The target is the bacterial CRISPR type III-B/RAMP module-associated protein Cmr5.

Target sequence: MTGTQTLEQKRASFALGRINARKSLTAGDQKKYVSYVSALPATIVMNGLGQALAAELAAAKGDAKNPHRLVYEDVAGWLTKTEALPELHGKTDLLEALVQGDQHVYVRAQGEALRYCTWLKQFARAFLENPDGTVDR

Starting nanobody (VHH), numbered sequentially along the chain: QVQLVESGGGLVQPGGSLRLSCAASGSISGLLLMGWYRQAPGEQRESVASMESSGTKNYADSVKGRFTISRDNAKNTVALQMNSLKPEDTAVYYCHAVLLRPGGFAQYWGQGTQVTVSS

Predicted structure:
Amino acid sequence: MTGTQTLEQKRASFALGRINARKSLTAGDQKKYVSYVSALPATIVMNGLGQALAAELAAAKGDAKNPHRLVYEDVAGWLTKTEALPELHGKTDLLEALVQGDQHVYVRAQGEALRYCTWLKQFARAFLENPDGTVDR
Amino acid sequence: QVQLVESGGGLVQPGGSLRLSCAASGSISGLLLMGWYRQAPGEQRESVASMESSGTKNYADSVKGRFTISRDNAKNTVALQMNSLKPEDTAVYYCHAVLLRPGGFAQYWGQGTQVTVSS
Repeated sequence: MTGTQTLEQKRASFALGRINARKSLTAGDQKKYVSYVSALPATIVMNGLGQALAAELAAAKGDAKNPHRLVYEDVAGWLTKTEALPELHGKTDLLEALVQGDQHVYVRAQGEALRYCTWLKQFARAFLENPDGTVDR
Repeated sequence: QVQLVESGGGLVQPGGSLRLSCAASGSISGLLLMGWYRQAPGEQRESVASMESSGTKNYADSVKGRFTISRDNAKNTVALQMNSLKPEDTAVYYCHAVLLRPGGFAQYWGQGTQVTVSS
């Protein structure tokens, strides 16, 4: 790989890596993951990023292997690592950081989450519903 | 247009090793991931290992600790070192690449190379 990548390329690469990691789930949990990540962008638009992510954590009921928890982790992982959101870099509690941060950071985080989740959704549909990798989108 | 050229398959005894190689050529800008799938007779094709453009590696649980993916960026080549091979690793192994393209992404596949683990 070259040493220079666009932000869009970094989003797509990170999302694809998360989807590959989710191939270790049972087929049933993969279907649940796909369903949850497919609904997430609309939920973010309607309810806001913080509320959407909190709902994923609440639905997981403390189970670290629950597909809801994994969706949360796969979004939070990007938001706390991306150079586009330096204010969130390394935060261990993303939801607390979002609630306590200023509105400027929150708005940027929501926009970034929506752009990133477009890739997460596309790859989940392409690779988790069709684990042999034959479907092209 | 992208071409993936695989090499390195063969017959090996249980416990043995093989090294697969895949070179990508053509319009490879926007490369997101390269890796390996395998398909045993009567089974669905499954992901084995992959390398993200960032250098992050991913492995199927069944091969973790035995297989290692590596990359030579100068030649756009990925390799899969397969150690401690078992009869259940017998399959056709396919090189796979995913590239960013306008409006989405594209996938490319190699021709496949047979790996047979048999005493």

Every structure here is computed, and every gain or loss in binding is a prediction rather than a measurement.

What happens when the binder's CDR3 takes the change F105L? It is predicted to be strongly deleterious. F105 lies against the target's W119, F123, A126 and F127, whereas with leucine no reliable binding arrangement emerges. This largely aromatic patch probably needs a broad ring to cover it. The starting design remains the running best.

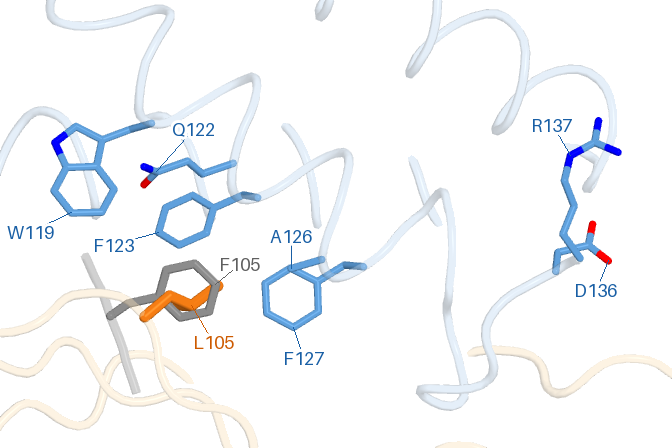
F105L near target W119, F123, A126 and F127, with the old side chain gray, the new one orange and target residues blue. Only one of the repeated predictions is pictured each time, with dashes for its possible hydrogen bonds; the description keeps to bonds found in a majority of the models.

How does Q107P, further along CDR3, fare? The prediction is deleterious, so glutamine stays. Q107 rests on target F127, but proline finds no lasting partner, and binder W109 also loses target G133. Proline restricts the backbone, which may disturb this end of the loop.

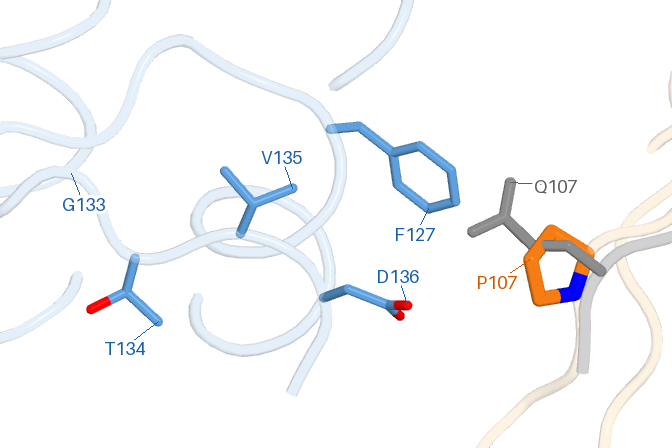
Q107P beside target F127 and G133.

What does E52L do in CDR2? This step is predicted to be neutral and is not carried forward. Glutamate touches target G17, and leucine reaches L16 as well. Binder N58 gains a hydrogen bond to the backbone of target N20 while binder S53 loses one to target S13, so gains and losses may cancel.

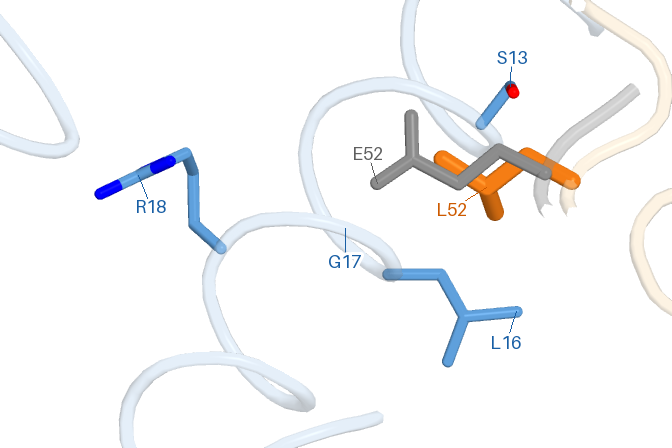
E52L with target S13, L16 and G17.

How does the design respond to L100R in CDR3? Arginine is predicted to be deleterious and is dropped. It keeps leucine's contacts with target Q9 and W119 and adds E8, so the contacts alone do not explain the result. One possibility is that partly burying a charge costs more than the nearby glutamate repays.

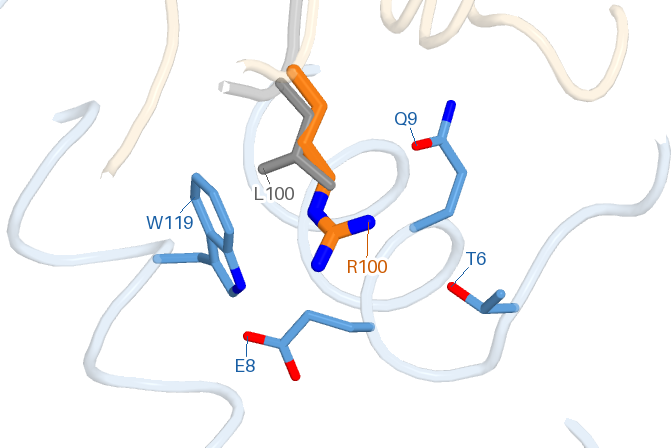
L100R among target E8, Q9 and W119.

What about L100F at the same position? The change is predicted to be beneficial and enters the running best. Phenylalanine retains target Q9 and W119 and adds E8 and A12, suggesting that a flat, nonpolar ring fills this space more fully. Elsewhere, binder V98 gains target F127, binder L32 trades target A12 for L16, and binder S53 loses its hydrogen bond to target S13.

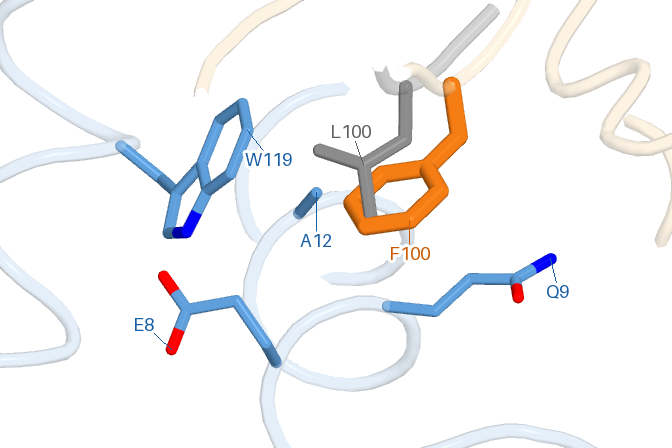
L100F with target E8, Q9, A12 and W119.

With F100 in place, what follows from S50Y in CDR2? A deleterious effect is predicted, and serine stays. In this design serine only grazes target N20. Tyrosine makes fuller contact there, but the binder's framework loses both Q44's contact with target D132 and R45's hydrogen bond to that residue's backbone. The added bulk may shift how the binder sits.

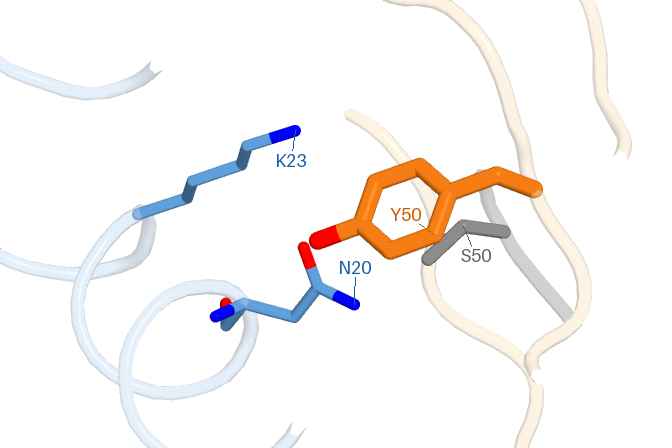
S50Y near target N20 and K23.

What is the effect of L33F in CDR1? It is predicted to be deleterious, leaving the running best as it is. Either side chain meets target L16, so the ring adds no partner. Meanwhile, binder Q44 and R45 lose the same links to target D132, and binder V98 leaves target F127, perhaps because the larger group crowds the interface.

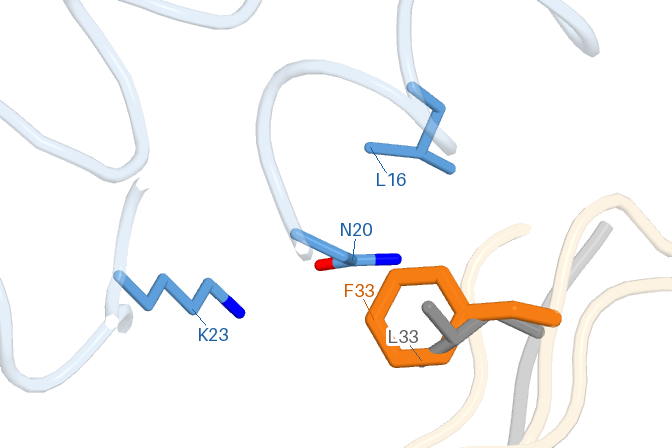
L33F alongside target L16, N20 and K23.

How does G103D in CDR3 turn out? The step is predicted to be neutral, and glycine is retained. Glycine just brushes target W119, while the aspartate variant forms a backbone hydrogen bond with target R137. That arginine ends the target chain, where a bond may be too exposed or mobile to add much.

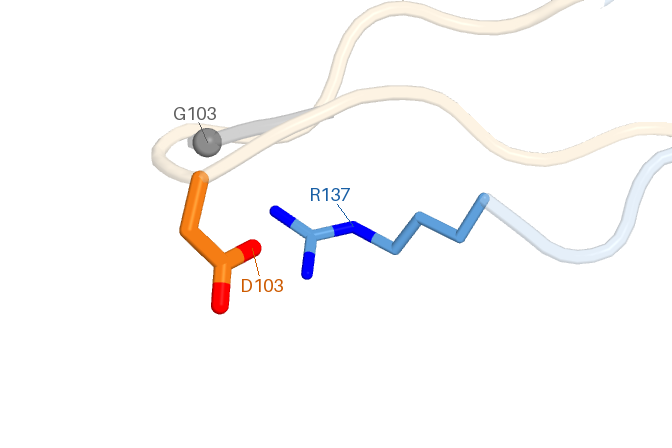
G103D and target R137.

What comes of N58F in CDR2? Phenylalanine is predicted to be beneficial, so the running best now carries L100F and N58F. Asparagine contacts target N20, whereas the ring lies against target K23, whose long hydrocarbon stem can suit an aromatic partner. Binder L33 and S50 gain a contact and a hydrogen bond, respectively, with target N20, and binder H96 reaches target F127. The benefit may be spread across these adjustments.

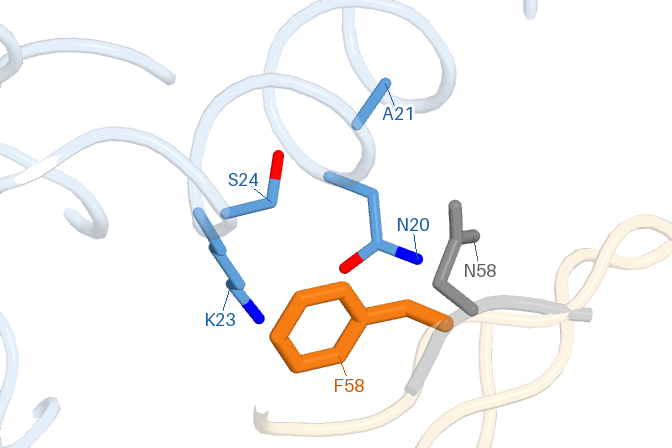
N58F near target N20, A21, K23 and S24.

What does adding a hydroxyl through F105Y do in CDR3? The predicted effect is neutral, and F105 stays. In the running best, phenylalanine touches target F123, A126, F127 and R137, while tyrosine meets W119 and F123. Binder Y37 and R45 also pick up target G133 and D132, respectively. Set beside the leucine result, this suggests that the aromatic ring matters more than its exact partners.

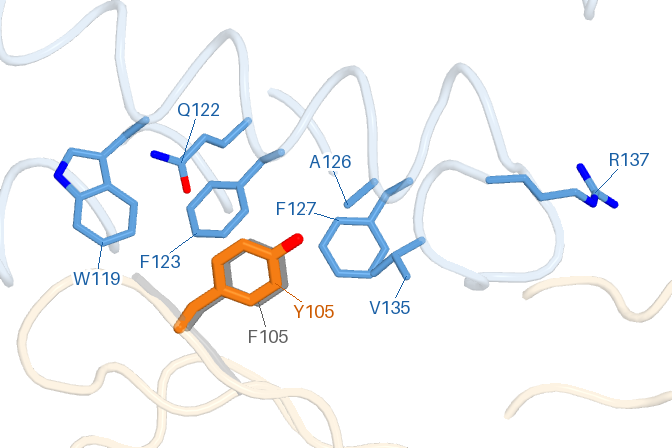
F105Y among target W119, F123, A126, F127 and R137.

How does Q107T in CDR3 compare with the running best? It is predicted to be neutral and is not adopted. Threonine preserves glutamine's contact with target F127, and binder Y37 gains target G133. Given the proline result, this position seems to accept a shorter side chain provided that it still reaches F127.

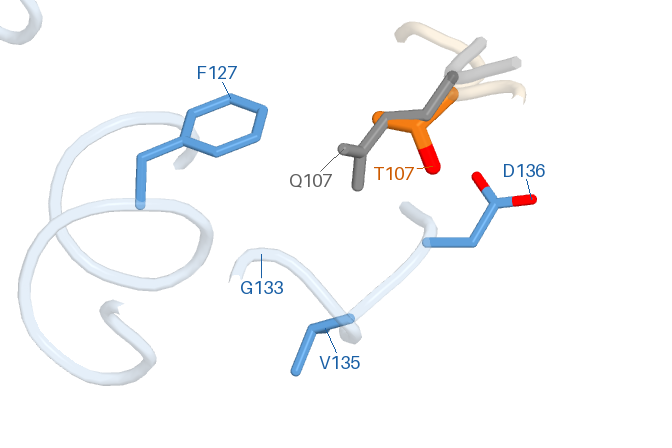
Q107T next to target F127 and G133.

What does E52L do in CDR2 now that the binder has F100 and F58? Here it is predicted to be beneficial, and it joins the running best. As before, leucine adds target L16 to the G17 contact. This time binder F58 moves from target K23 to G17, while K23 gains a hydrogen bond with binder Y37 and a contact with binder S47. Binder L33 loses target N20, and binder F105 loses target R137. Since leucine's own partners match those in the earlier neutral step, its value probably depends on the surrounding binder residues, plausibly F58.

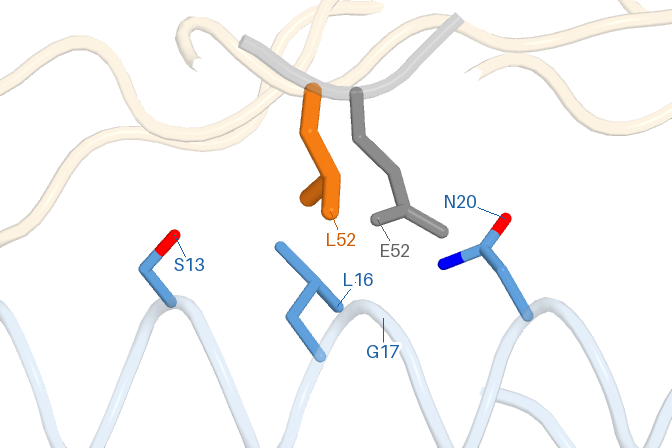
E52L with target L16, G17 and N20.

Where does S50I in CDR2 lead? Isoleucine is predicted to be deleterious and is set aside. It touches target N20 but cannot supply serine's side-chain hydrogen bond. Binder Y37 loses its bond to target K23, binder S47 leaves that lysine, and binder F58 leaves target G17. Together with the tyrosine result, this points to a site suited to a small polar residue.

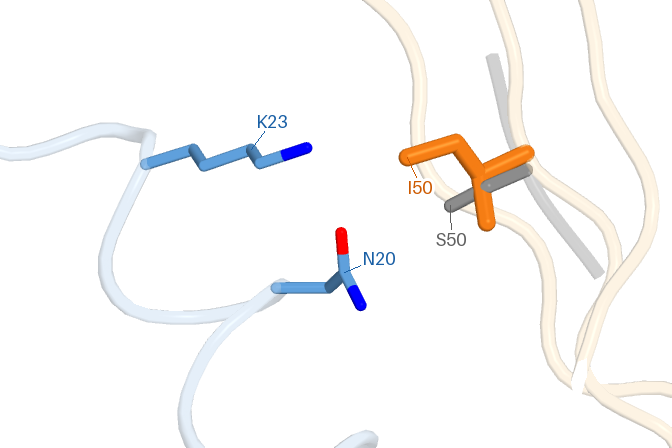
S50I beside target N20 and K23.

What results from L32R in CDR1? The change is predicted to be strongly deleterious, so leucine remains. L32 sits against target S13 and L16, whereas arginine only skims those residues, Q5 and Q9. Binder L52, V98 and F100 lose target G17, L16 and E8, respectively, although binder L33 and F100 gain other contacts. A long, charged side chain probably fits poorly beside the nonpolar L16 and unsettles its neighbours.

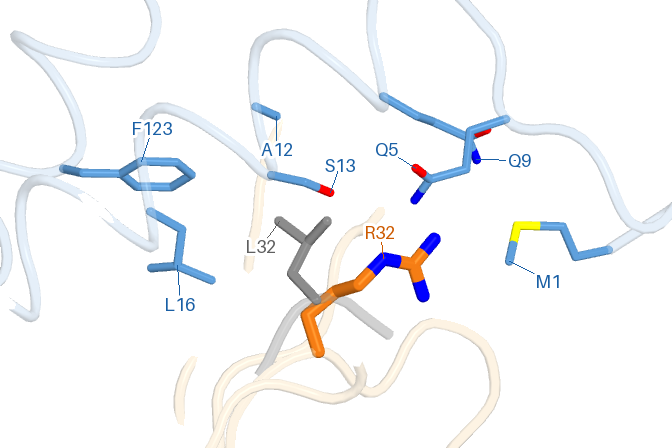
L32R near target Q5, Q9, S13 and L16.

How does F100W in CDR3 fare? Tryptophan is predicted to be deleterious, and phenylalanine stays. The larger ring keeps target E8, Q9 and W119 but misses A12, and binder S47 loses target K23. Of the residues tried here, only phenylalanine reaches A12, which suggests that shape counts for more than size.

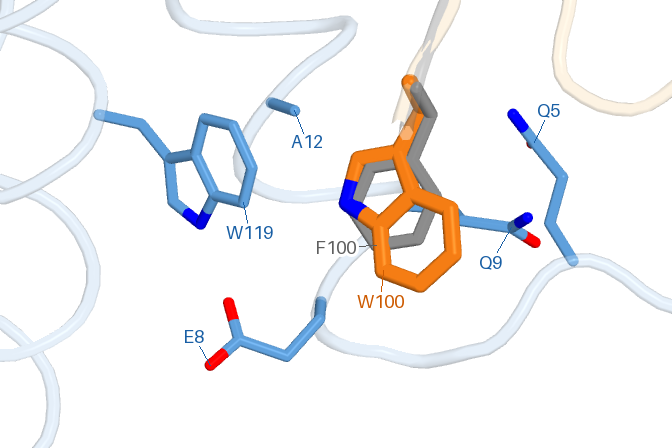
F100W with target E8, Q9, A12 and W119.

The best design overall carries E52L, N58F and L100F, and is predicted to bind far better than the starting nanobody.

Final sequence: QVQLVESGGGLVQPGGSLRLSCAASGSISGLLLMGWYRQAPGEQRESVASMLSSGTKFYADSVKGRFTISRDNAKNTVALQMNSLKPEDTAVYYCHAVLFRPGGFAQYWGQGTQVTVSS

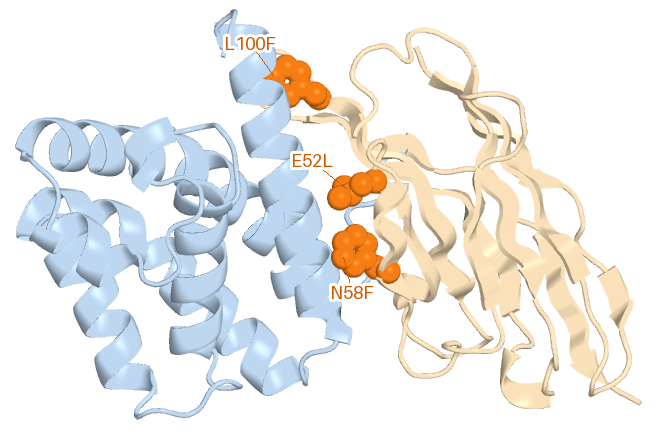
The whole final complex, with the target pale blue, the binder pale orange and the side chains of L52, F58 and F100 as orange spheres.

Against Cmr5, the predictions favor nonpolar side chains covering the target's helices. In CDR3, they prefer phenylalanine at binder position 100, against target A12 and W119, and an aromatic ring at 105, near target F123. Glutamine or threonine at 107 maintains contact with target F127. Binder L32, L33 and V98 surround target L16, joined by L52, which helps in the design carrying F58 and F100. Binder F58 lies along target G17, N20 and A21.

The favored design also keeps hydrogen bonds from the small binder S50 to target N20 and from framework Y37 to target K23. The predictions argue against arginine at binder position 32 or 100, leucine at 105, proline at 107, and the extra bulk of phenylalanine at 33, tyrosine or isoleucine at 50, or tryptophan at 100.